An antibody Fv against an actinomycete carrier domain

A glutamate near the end of a helix was the most distinctive residue of this site, because the starting antibody held it through both backbone and side chains. It belonged to the target, a carrier domain-containing protein from Actinomycetes. All structures and binding changes described here were computational predictions, not observations.

Target: MTEMIEDTIQEMTIEWATYLLDEPDVTLEDNFVDCGGHSILALRMNRLAKEQWGTEYNLAVLLESDLAAAADDLASRLAR

Starting Fv: VH: QITLKESGPTLVKPTQTLTLTCTVSGFSLTDKAVHWIRQPPGKALEWLGVIYGNGSTEYNAAFMSRLTITKDNSKNQVVLTMNNMDPVDTATYYCARAIRGTYSFDYWGQGTLVTVSS VL: DIQMTQSPSSLSASVGDRVTITCKASQDILIDAAWYQQKPGKAPKLLIYDASNRATGVPDRFSGSGYGTDFTFTISSLQPEDIATYFCQQDYSLPLTFGQGTKLEIK

The predicted pose of the binder on its target:
């Protein structure tokens, strides 16, 4: 259960970043800002996450780390 | 084709509980949030609350003591329950969904007018 | 809660006129403003989101602009079918809040 949700959150994180950044080659090893992200798009990431999961990314992690770390942080907060 | 439709009673007495059902089509309730918004006659829209894909909710603090939103994903139904109705709660009640990544509502139900009077 | 204060409350214009309606947010909401059209007895119709993006199927004569606290909605050439009430919304934070509306009439 937890592992399936973590995998789903990683997949959705890629889908949402690909959508918002208009970049087909986004991977979990990419950083959101390095792919063209900024604070307005980060807010949009959070609205997508909140709409489906009721929870937001940690913006510091989303902006400063790779997308895997952002997804894993979100998953850990959902598990609480 | 994305649709939302409100159903329920159009007249309730003061102190009674209002129950409205929003039936949706063309999208999954596991993927999209549904919001409840009302409009008193001649007045501005008031946001009531939201139920998210995972079933968690948020409510406008002005209503949260008497407001519950629930859903049945398999029936495509979102249910608004509001306790202790008062004549000031007379309004048209809408369910709506937003553009992906926003709280801007591109799909609305037709609305249902609920009158609260003796 | 964020208040959205809309101006004017009503206006009357001729077909072909440029119409401008403004909305002021009580705090910085970045670009998180939307504009709706509502005709009597009907649900609102979204026209503009993210301050300046037209919703699908919305004619070019409708536009929006703004950032921060001051937002503007414009109809570049008023048409007879544009008779309605128009209102703004902030979609920055919950609870979502709406302007009181501007009733637009054609003289």
């Amino acid at each position: 259960m937890t592992e399936m949700i973590e995998d789903t959150i990683q997949e959705m994180t890629i889908e949402w970043a690909t959508y918002l950044l208009d970049e087909p080659d986004v991977t979990l090893e990419d950083n959101f800002v390095d792919c063209g992200g900024h604070s307005i798009l980060a807010l949009r990431m959070n609205r997508l996450a909140k709409e489906q999961w009721g929870t937001e990314y940690n913006l510091a992690v989303l902006l400063e780390s790779d997308l895997a770390a952002a997804a894993d942080d979100l998953a850990s907060r959902l598990a609480r | 084709q994305i649709t939302l439709k409100e159903s329920g009673p159009t007249l309730v007495k003061p102190t009674q509980t209002l129950t409205l059902t929003c039936t949706v089509s063309g999208f999954s309730l596991t993927d999209k949030a549904v919001h409840w918004i009302r409009q008193p006659p001649g007045k501005a829209l008031e946001w009531l609350g939201v139920i998210y894909g995972n079933g968690s909710t948020e409510y406008n603090a002005a209503f949260m003591s008497r407001l519950t939103i629930t859903k049945d994903n398999s029936k495509n139904q979102v249910v608004l329950t509001m306790n202790n109705m008062d004549p000031v709660d007379t309004a048209t009640y809408y369910c709506a969904r937003a553009i992906r990544g926003t709280y801007s509502f591109d799909y609305w139900g037709q609305g249902t007018l609920v009158t609260v009077s003796s | 809660d964020i208040q959205m204060t809309q101006s004017p409350s009503s206006l009357s214009a001729s077909v072909g006129d440029r119409v401008t309606i403004t909305c002021k947010a009580s705090q910085d909401i970045l670009i998180d403003a939307a504009w709706y059209q509502q005709k009597p007895g009907k649900a609102p119709k979204l026209l503009i989101y993210d301050a300046s993006n037209r919703a699908t199927g919305v004619p070019d004569r409708f536009s929006g602009s703004g950032y921060g606290t001051d937002f503007t909605f414009t109809i570049s050439s008023l048409q007879p079918e544009d008779i309605a009430t128009y209102f703004c919304q902030q979609d920055y934070s919950l609870p979502l809040t709406f302007g009181q509306g501007t009733k637009l009439e054609i003289k």

Numbering is sequential along each chain, not by an antibody scheme. The glutamate, target E51, formed a salt bridge with VH K32 and hydrogen bonds with the backbones of VH A33 and G53. Nearby, target R44, R47 and K50 paired with acidic residues of the Fv.

The first design carried VH Y103→W in CDR-H3, where the tyrosine had no steady target contact. It was predicted to bind about as well as the start and was not kept. The larger ring reached target R47, but VL D91 lost its salt bridge to that arginine, so gain and loss may have cancelled.

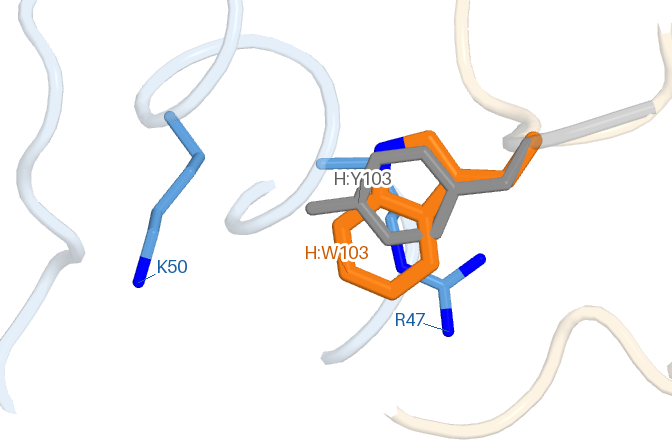
VH Y103→W near target R47 and K50, with the old side chain gray, the new one orange and target residues blue. The close-ups each come from a single predicted structure, whose polar contacts are dashed; a bond that most other predictions lack is treated as absent in the text.

VH N54→K changed a CDR-H2 asparagine that hydrogen-bonded to the backbones of target Q52 and W53 and lay against W53. The prediction was a large regression from the start. No reliable pose emerged, though a long, charged lysine plausibly could not replace a short amide so close to the target backbone.

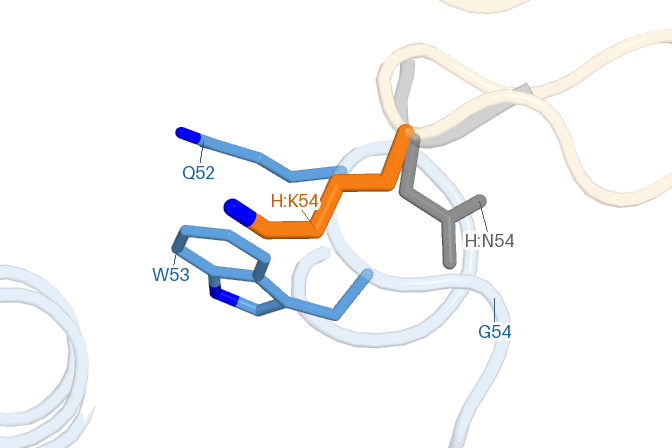
VH N54→K laid onto the earlier pose, with target Q52, W53 and G54.

VH G101→P/VL D91→P altered both third loops. The glycine had grazed target R44, R47, L48 and E51, while the aspartate held R47 by a salt bridge and a backbone hydrogen bond. Relative to the start, the pair sharply lowered predicted affinity. The complex could not be modelled with confidence; either proline might have distorted its loop.

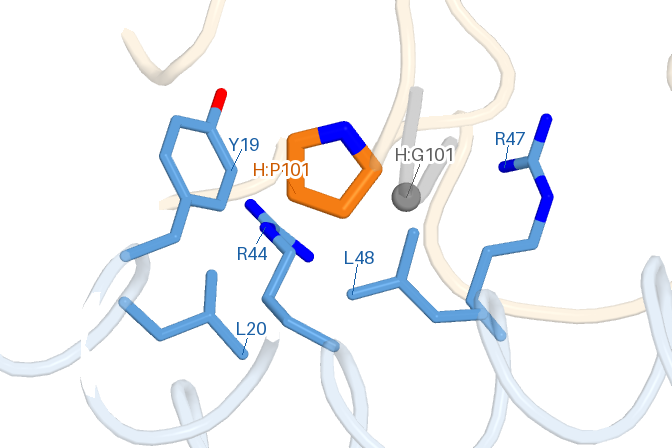
VH G101→P with target Y19, L20, R44, R47 and L48.

VH G53→V added a side chain in CDR-H2, where glycine made a backbone-to-backbone hydrogen bond with target E51. The result was a large gain in predicted binding, making this the best design so far. Valine kept the bond and packed against target E51 and Q52, probably filling unused space. Elsewhere, VH Y103 settled against target R47, and VL D91 lost its salt bridge to it.

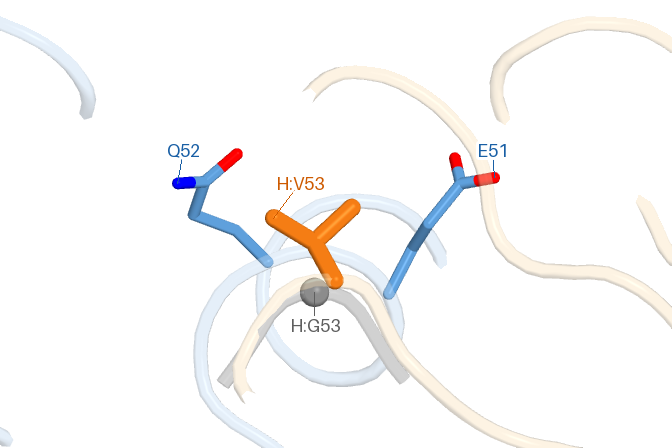
VH G53→V with target E51 and Q52.

VL Y92→F removed the hydroxyl from a CDR-L3 tyrosine that touched target L43 and bonded to R47 through its own backbone. This design was predicted to be on par with the best so far and was set aside. Both contacts survived, suggesting that the hydroxyl contributed little.

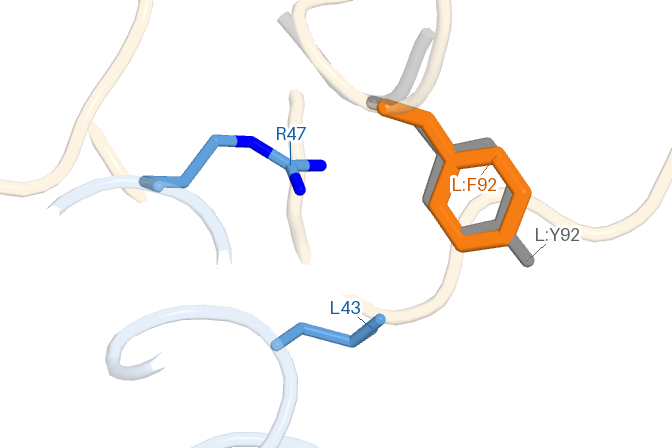
VL Y92→F with target L43 and R47.

VH Y52→E replaced a CDR-H2 ring lying across target K50, E51 and G54. Modelled binding was a step back from the best design so far. Glutamate still touched K50 and E51 but missed G54, while VH E58 gained packing with K50. Losing the broad ring and bringing a negative charge near target E51 may both have hurt.

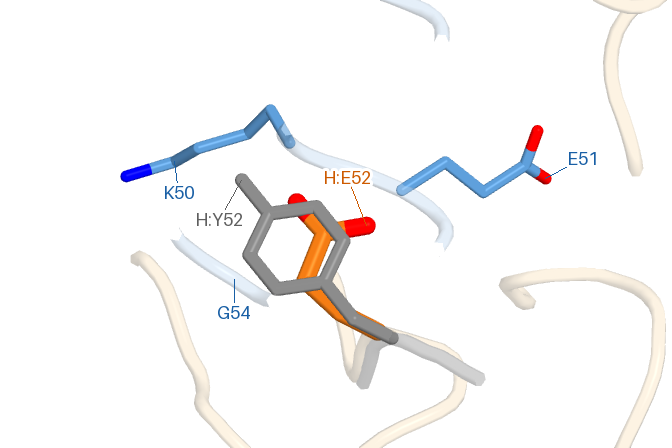
VH Y52→E with target K50, E51 and G54.

VH A33→V/VL Y92→F enlarged the CDR-H1 alanine that packed and bonded with target E51, and again changed the tyrosine contacting target L43 and R47. Against the best design so far, the pair lowered predicted affinity. Valine still touched E51 but lost the backbone hydrogen bond, and VH K32 lost its hold on E51. The phenylalanine kept only the R47 bond. Since the VL mutation alone had been neutral, crowding by valine was the likelier cause.

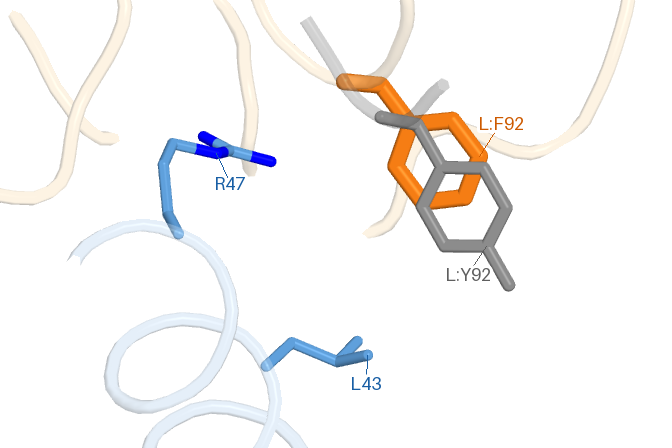
VL Y92→F, one of the paired mutations, with target L43 and R47.

VH G101→A/VL Y92→F combined that same VL mutation with a methyl group on the CDR-H3 glycine, which had only brushed target R44, R47 and L48. Computed binding showed a gain, and both mutations were carried forward. Alanine packed against R44 and L48, while the phenylalanine kept its R47 bond but left target L43. Given the neutral result for phenylalanine alone, the methyl probably supplied the gain by filling a small gap.

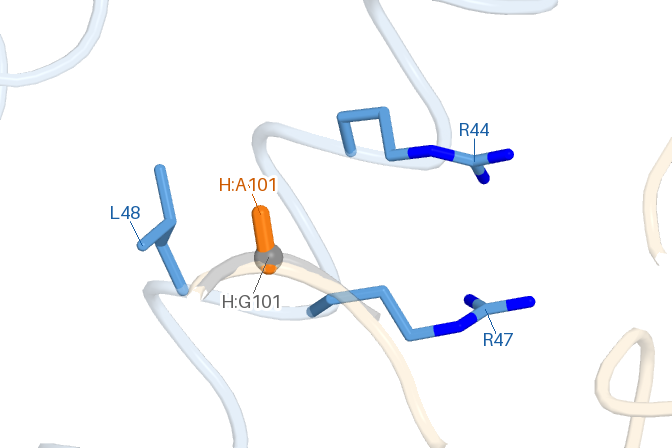
VH G101→A with target R44, R47 and L48.

VH A33→K/Y52→H/A101→Q changed all three VH loops, at residues touching target E51, the K50/E51/G54 surface and the R44/L48 pair, respectively. It was predicted to be a far poorer binder than the best design so far. With no trustworthy pose, the cause stayed uncertain, although long side chains may not have fitted where the alanines had sat.

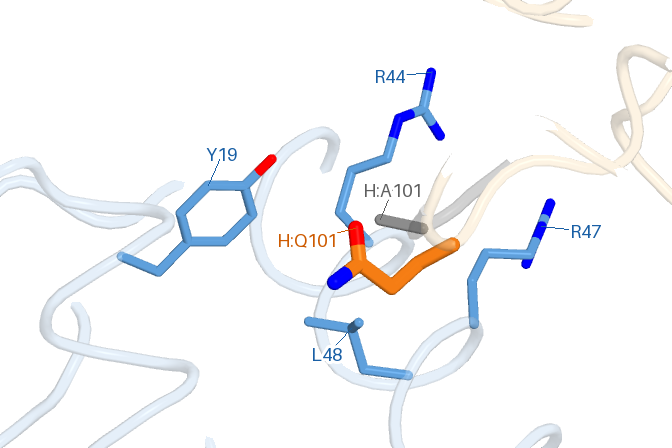
VH A101→Q laid onto the earlier pose, with target Y19, R44, R47 and L48.

VH E58→D/VH Y103→W/VL D32→E involved the target's basic residues. In CDR-H2, E58 had formed a salt bridge with target K50; VH Y103 had rested on target R47; and D32 in CDR-L1 had paired with target R44 and R47. The prediction was an improvement, and this became the best design so far. Aspartate kept the K50 bridge and tryptophan the R47 packing. The longer VL E32 kept the R44 bridge, gave up the one to R47 and reached target L43. Better packing may have helped, but no mutation could be credited separately, and tryptophan alone had been neutral in the starting Fv.

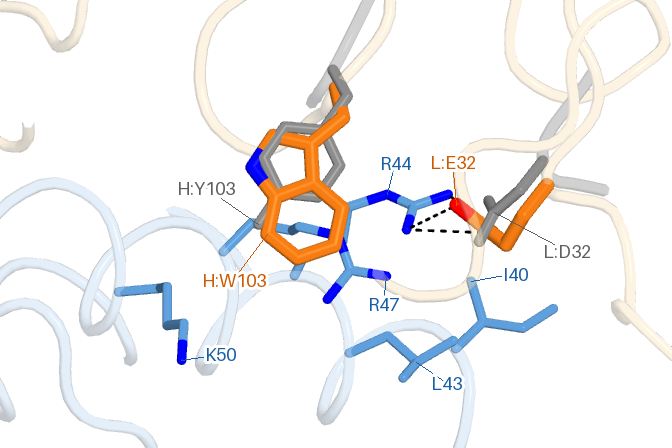
VL D32→E and VH Y103→W with target I40, L43, R44, R47 and K50.

VH R100→K exchanged basic residues in CDR-H3. The arginine lay against target Y19 and L48, no longer showing the salt bridge it had initially made with target E15. The mutation left predicted affinity about level with the best design so far and was not kept. Lysine made the same contacts, suggesting that a long aliphatic stem mattered more than the particular charged tip.

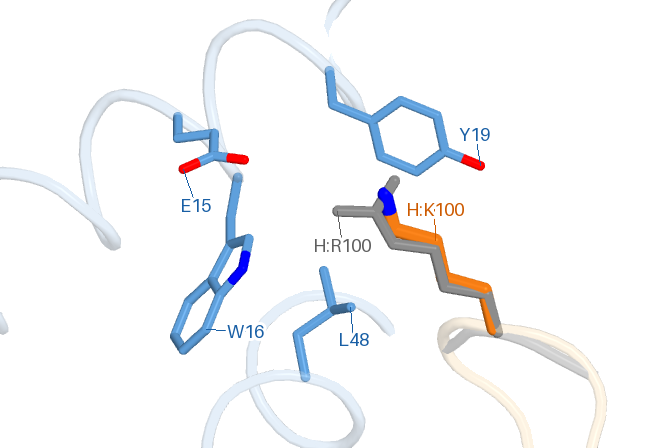
VH R100→K with target E15, W16, Y19 and L48.

VH Y52→T/S56→R replaced the ring covering target K50, E51 and G54, along with a CDR-H2 serine that skimmed target W53 and G54. The result was a large loss in predicted binding. Arginine packed against target L78 and bonded to its backbone, VH H35 and W103 gained hydrogen bonds to E51, and W103 also reached K50. However, threonine touched only E51, and that glutamate lost its VH K32 contacts and its bond to the VH A33 backbone. The new contacts apparently could not replace the original grip.

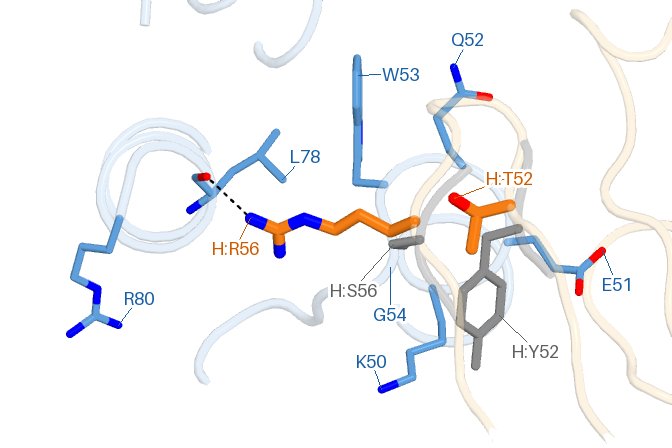
VH Y52→T/S56→R with target K50, E51, Q52, W53, G54, L78 and R80.

VH A101→Y put a ring where the methyl had met target R44 and L48. This was expected to be a poorer binder than the best design so far. Tyrosine kept R44 but lost L48, and VH R100 came away from target Y19, as though the space were too small for a ring.

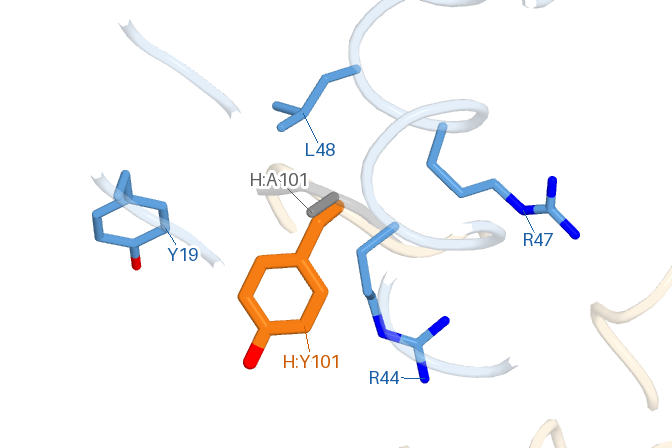
VH A101→Y with target Y19, R44, R47 and L48.

VH D58→W/W103→N replaced the salt-bridge partner of target K50 and the ring lying on target R47. Modelled binding regressed from the best design so far. The new residues scarcely reached those partners. VL E32 and D91 gained salt bridges to R47, but these seemingly did not repay the lost K50 bridge and ring packing, whose separate costs were unknown.

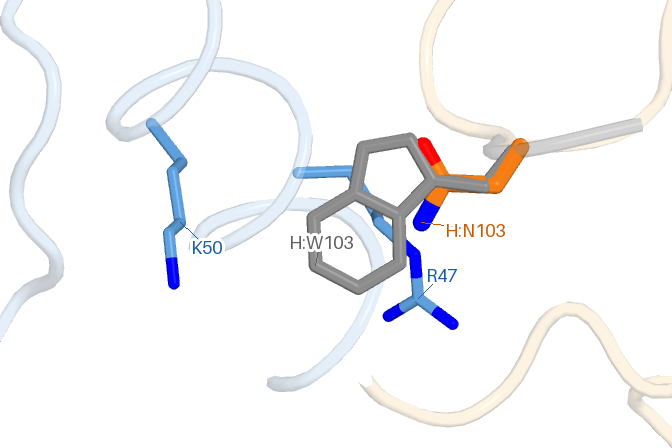
VH W103→N with target R47 and K50.

VH D31→S/Y52→S/A101→D changed a CDR-H1 aspartate at the fringe of target E51, the ring over target K50, E51 and G54, and the methyl against target R44 and L48. Compared with the best design so far, the mutations lowered predicted affinity. Both serines made only glancing contact. The new aspartate kept alanine's packing and hydrogen-bonded to target Y19, while VH W103 reached K50 and VL E32 paired with target R47. Loss of the ring was a plausible cause, consistent with VH Y52→E, though a charge beside L48 might also have been costly.

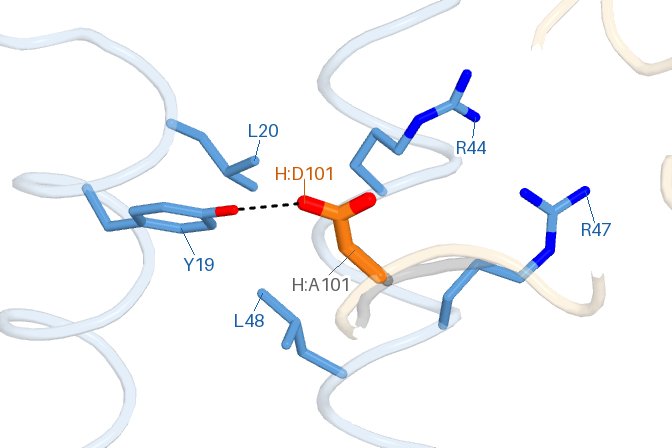
VH A101→D with target Y19, L20, R44, R47 and L48.

The best design overall carried VH G53→V/E58→D/G101→A/Y103→W and VL D32→E/Y92→F. It was predicted to bind far better than the start, with a confidently modelled interface.

Final Fv: VH: QITLKESGPTLVKPTQTLTLTCTVSGFSLTDKAVHWIRQPPGKALEWLGVIYVNGSTDYNAAFMSRLTITKDNSKNQVVLTMNNMDPVDTATYYCARAIRATWSFDYWGQGTLVTVSS VL: DIQMTQSPSSLSASVGDRVTITCKASQDILIEAAWYQQKPGKAPKLLIYDASNRATGVPDRFSGSGYGTDFTFTISSLQPEDIATYFCQQDFSLPLTFGQGTKLEIK

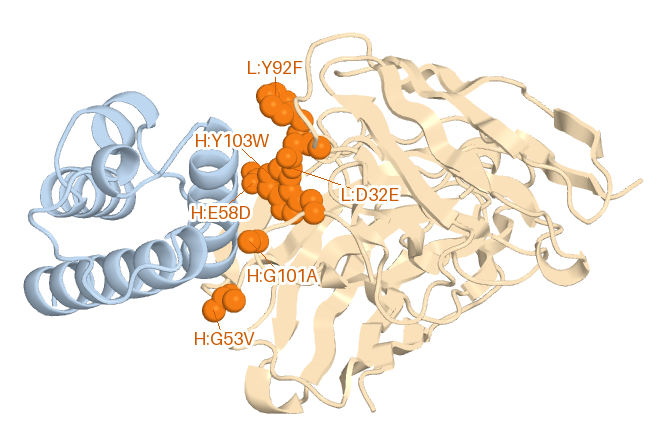
The final complex, with the target pale blue, the Fv pale orange and side chains that differ from the start as orange spheres.

The predictions favored an intact grip around target E51: a positive charge at VH 32, a small alanine at VH 33, tyrosine at VH 52, valine at VH 53, and asparagine at VH 54 bonding to the adjoining target backbone. Beside target R44 and L48, they preferred alanine at VH 101 to glycine or tyrosine, while either arginine or lysine served at VH 100.

Across the target's basic patch, the favored design placed acids at VH 58 for K50 and at VL 32 and 50 for R44. It held target R47 with an aromatic ring at VH 103 and the backbones of VL 91 and 92, and the ring at VL 92 appeared to need no hydroxyl. The predictions argued against replacing VH Y52 or N54, enlarging VH A33, putting prolines at VH 101 and VL 91 together, or trading the established hold on target E51 for additional polar contacts.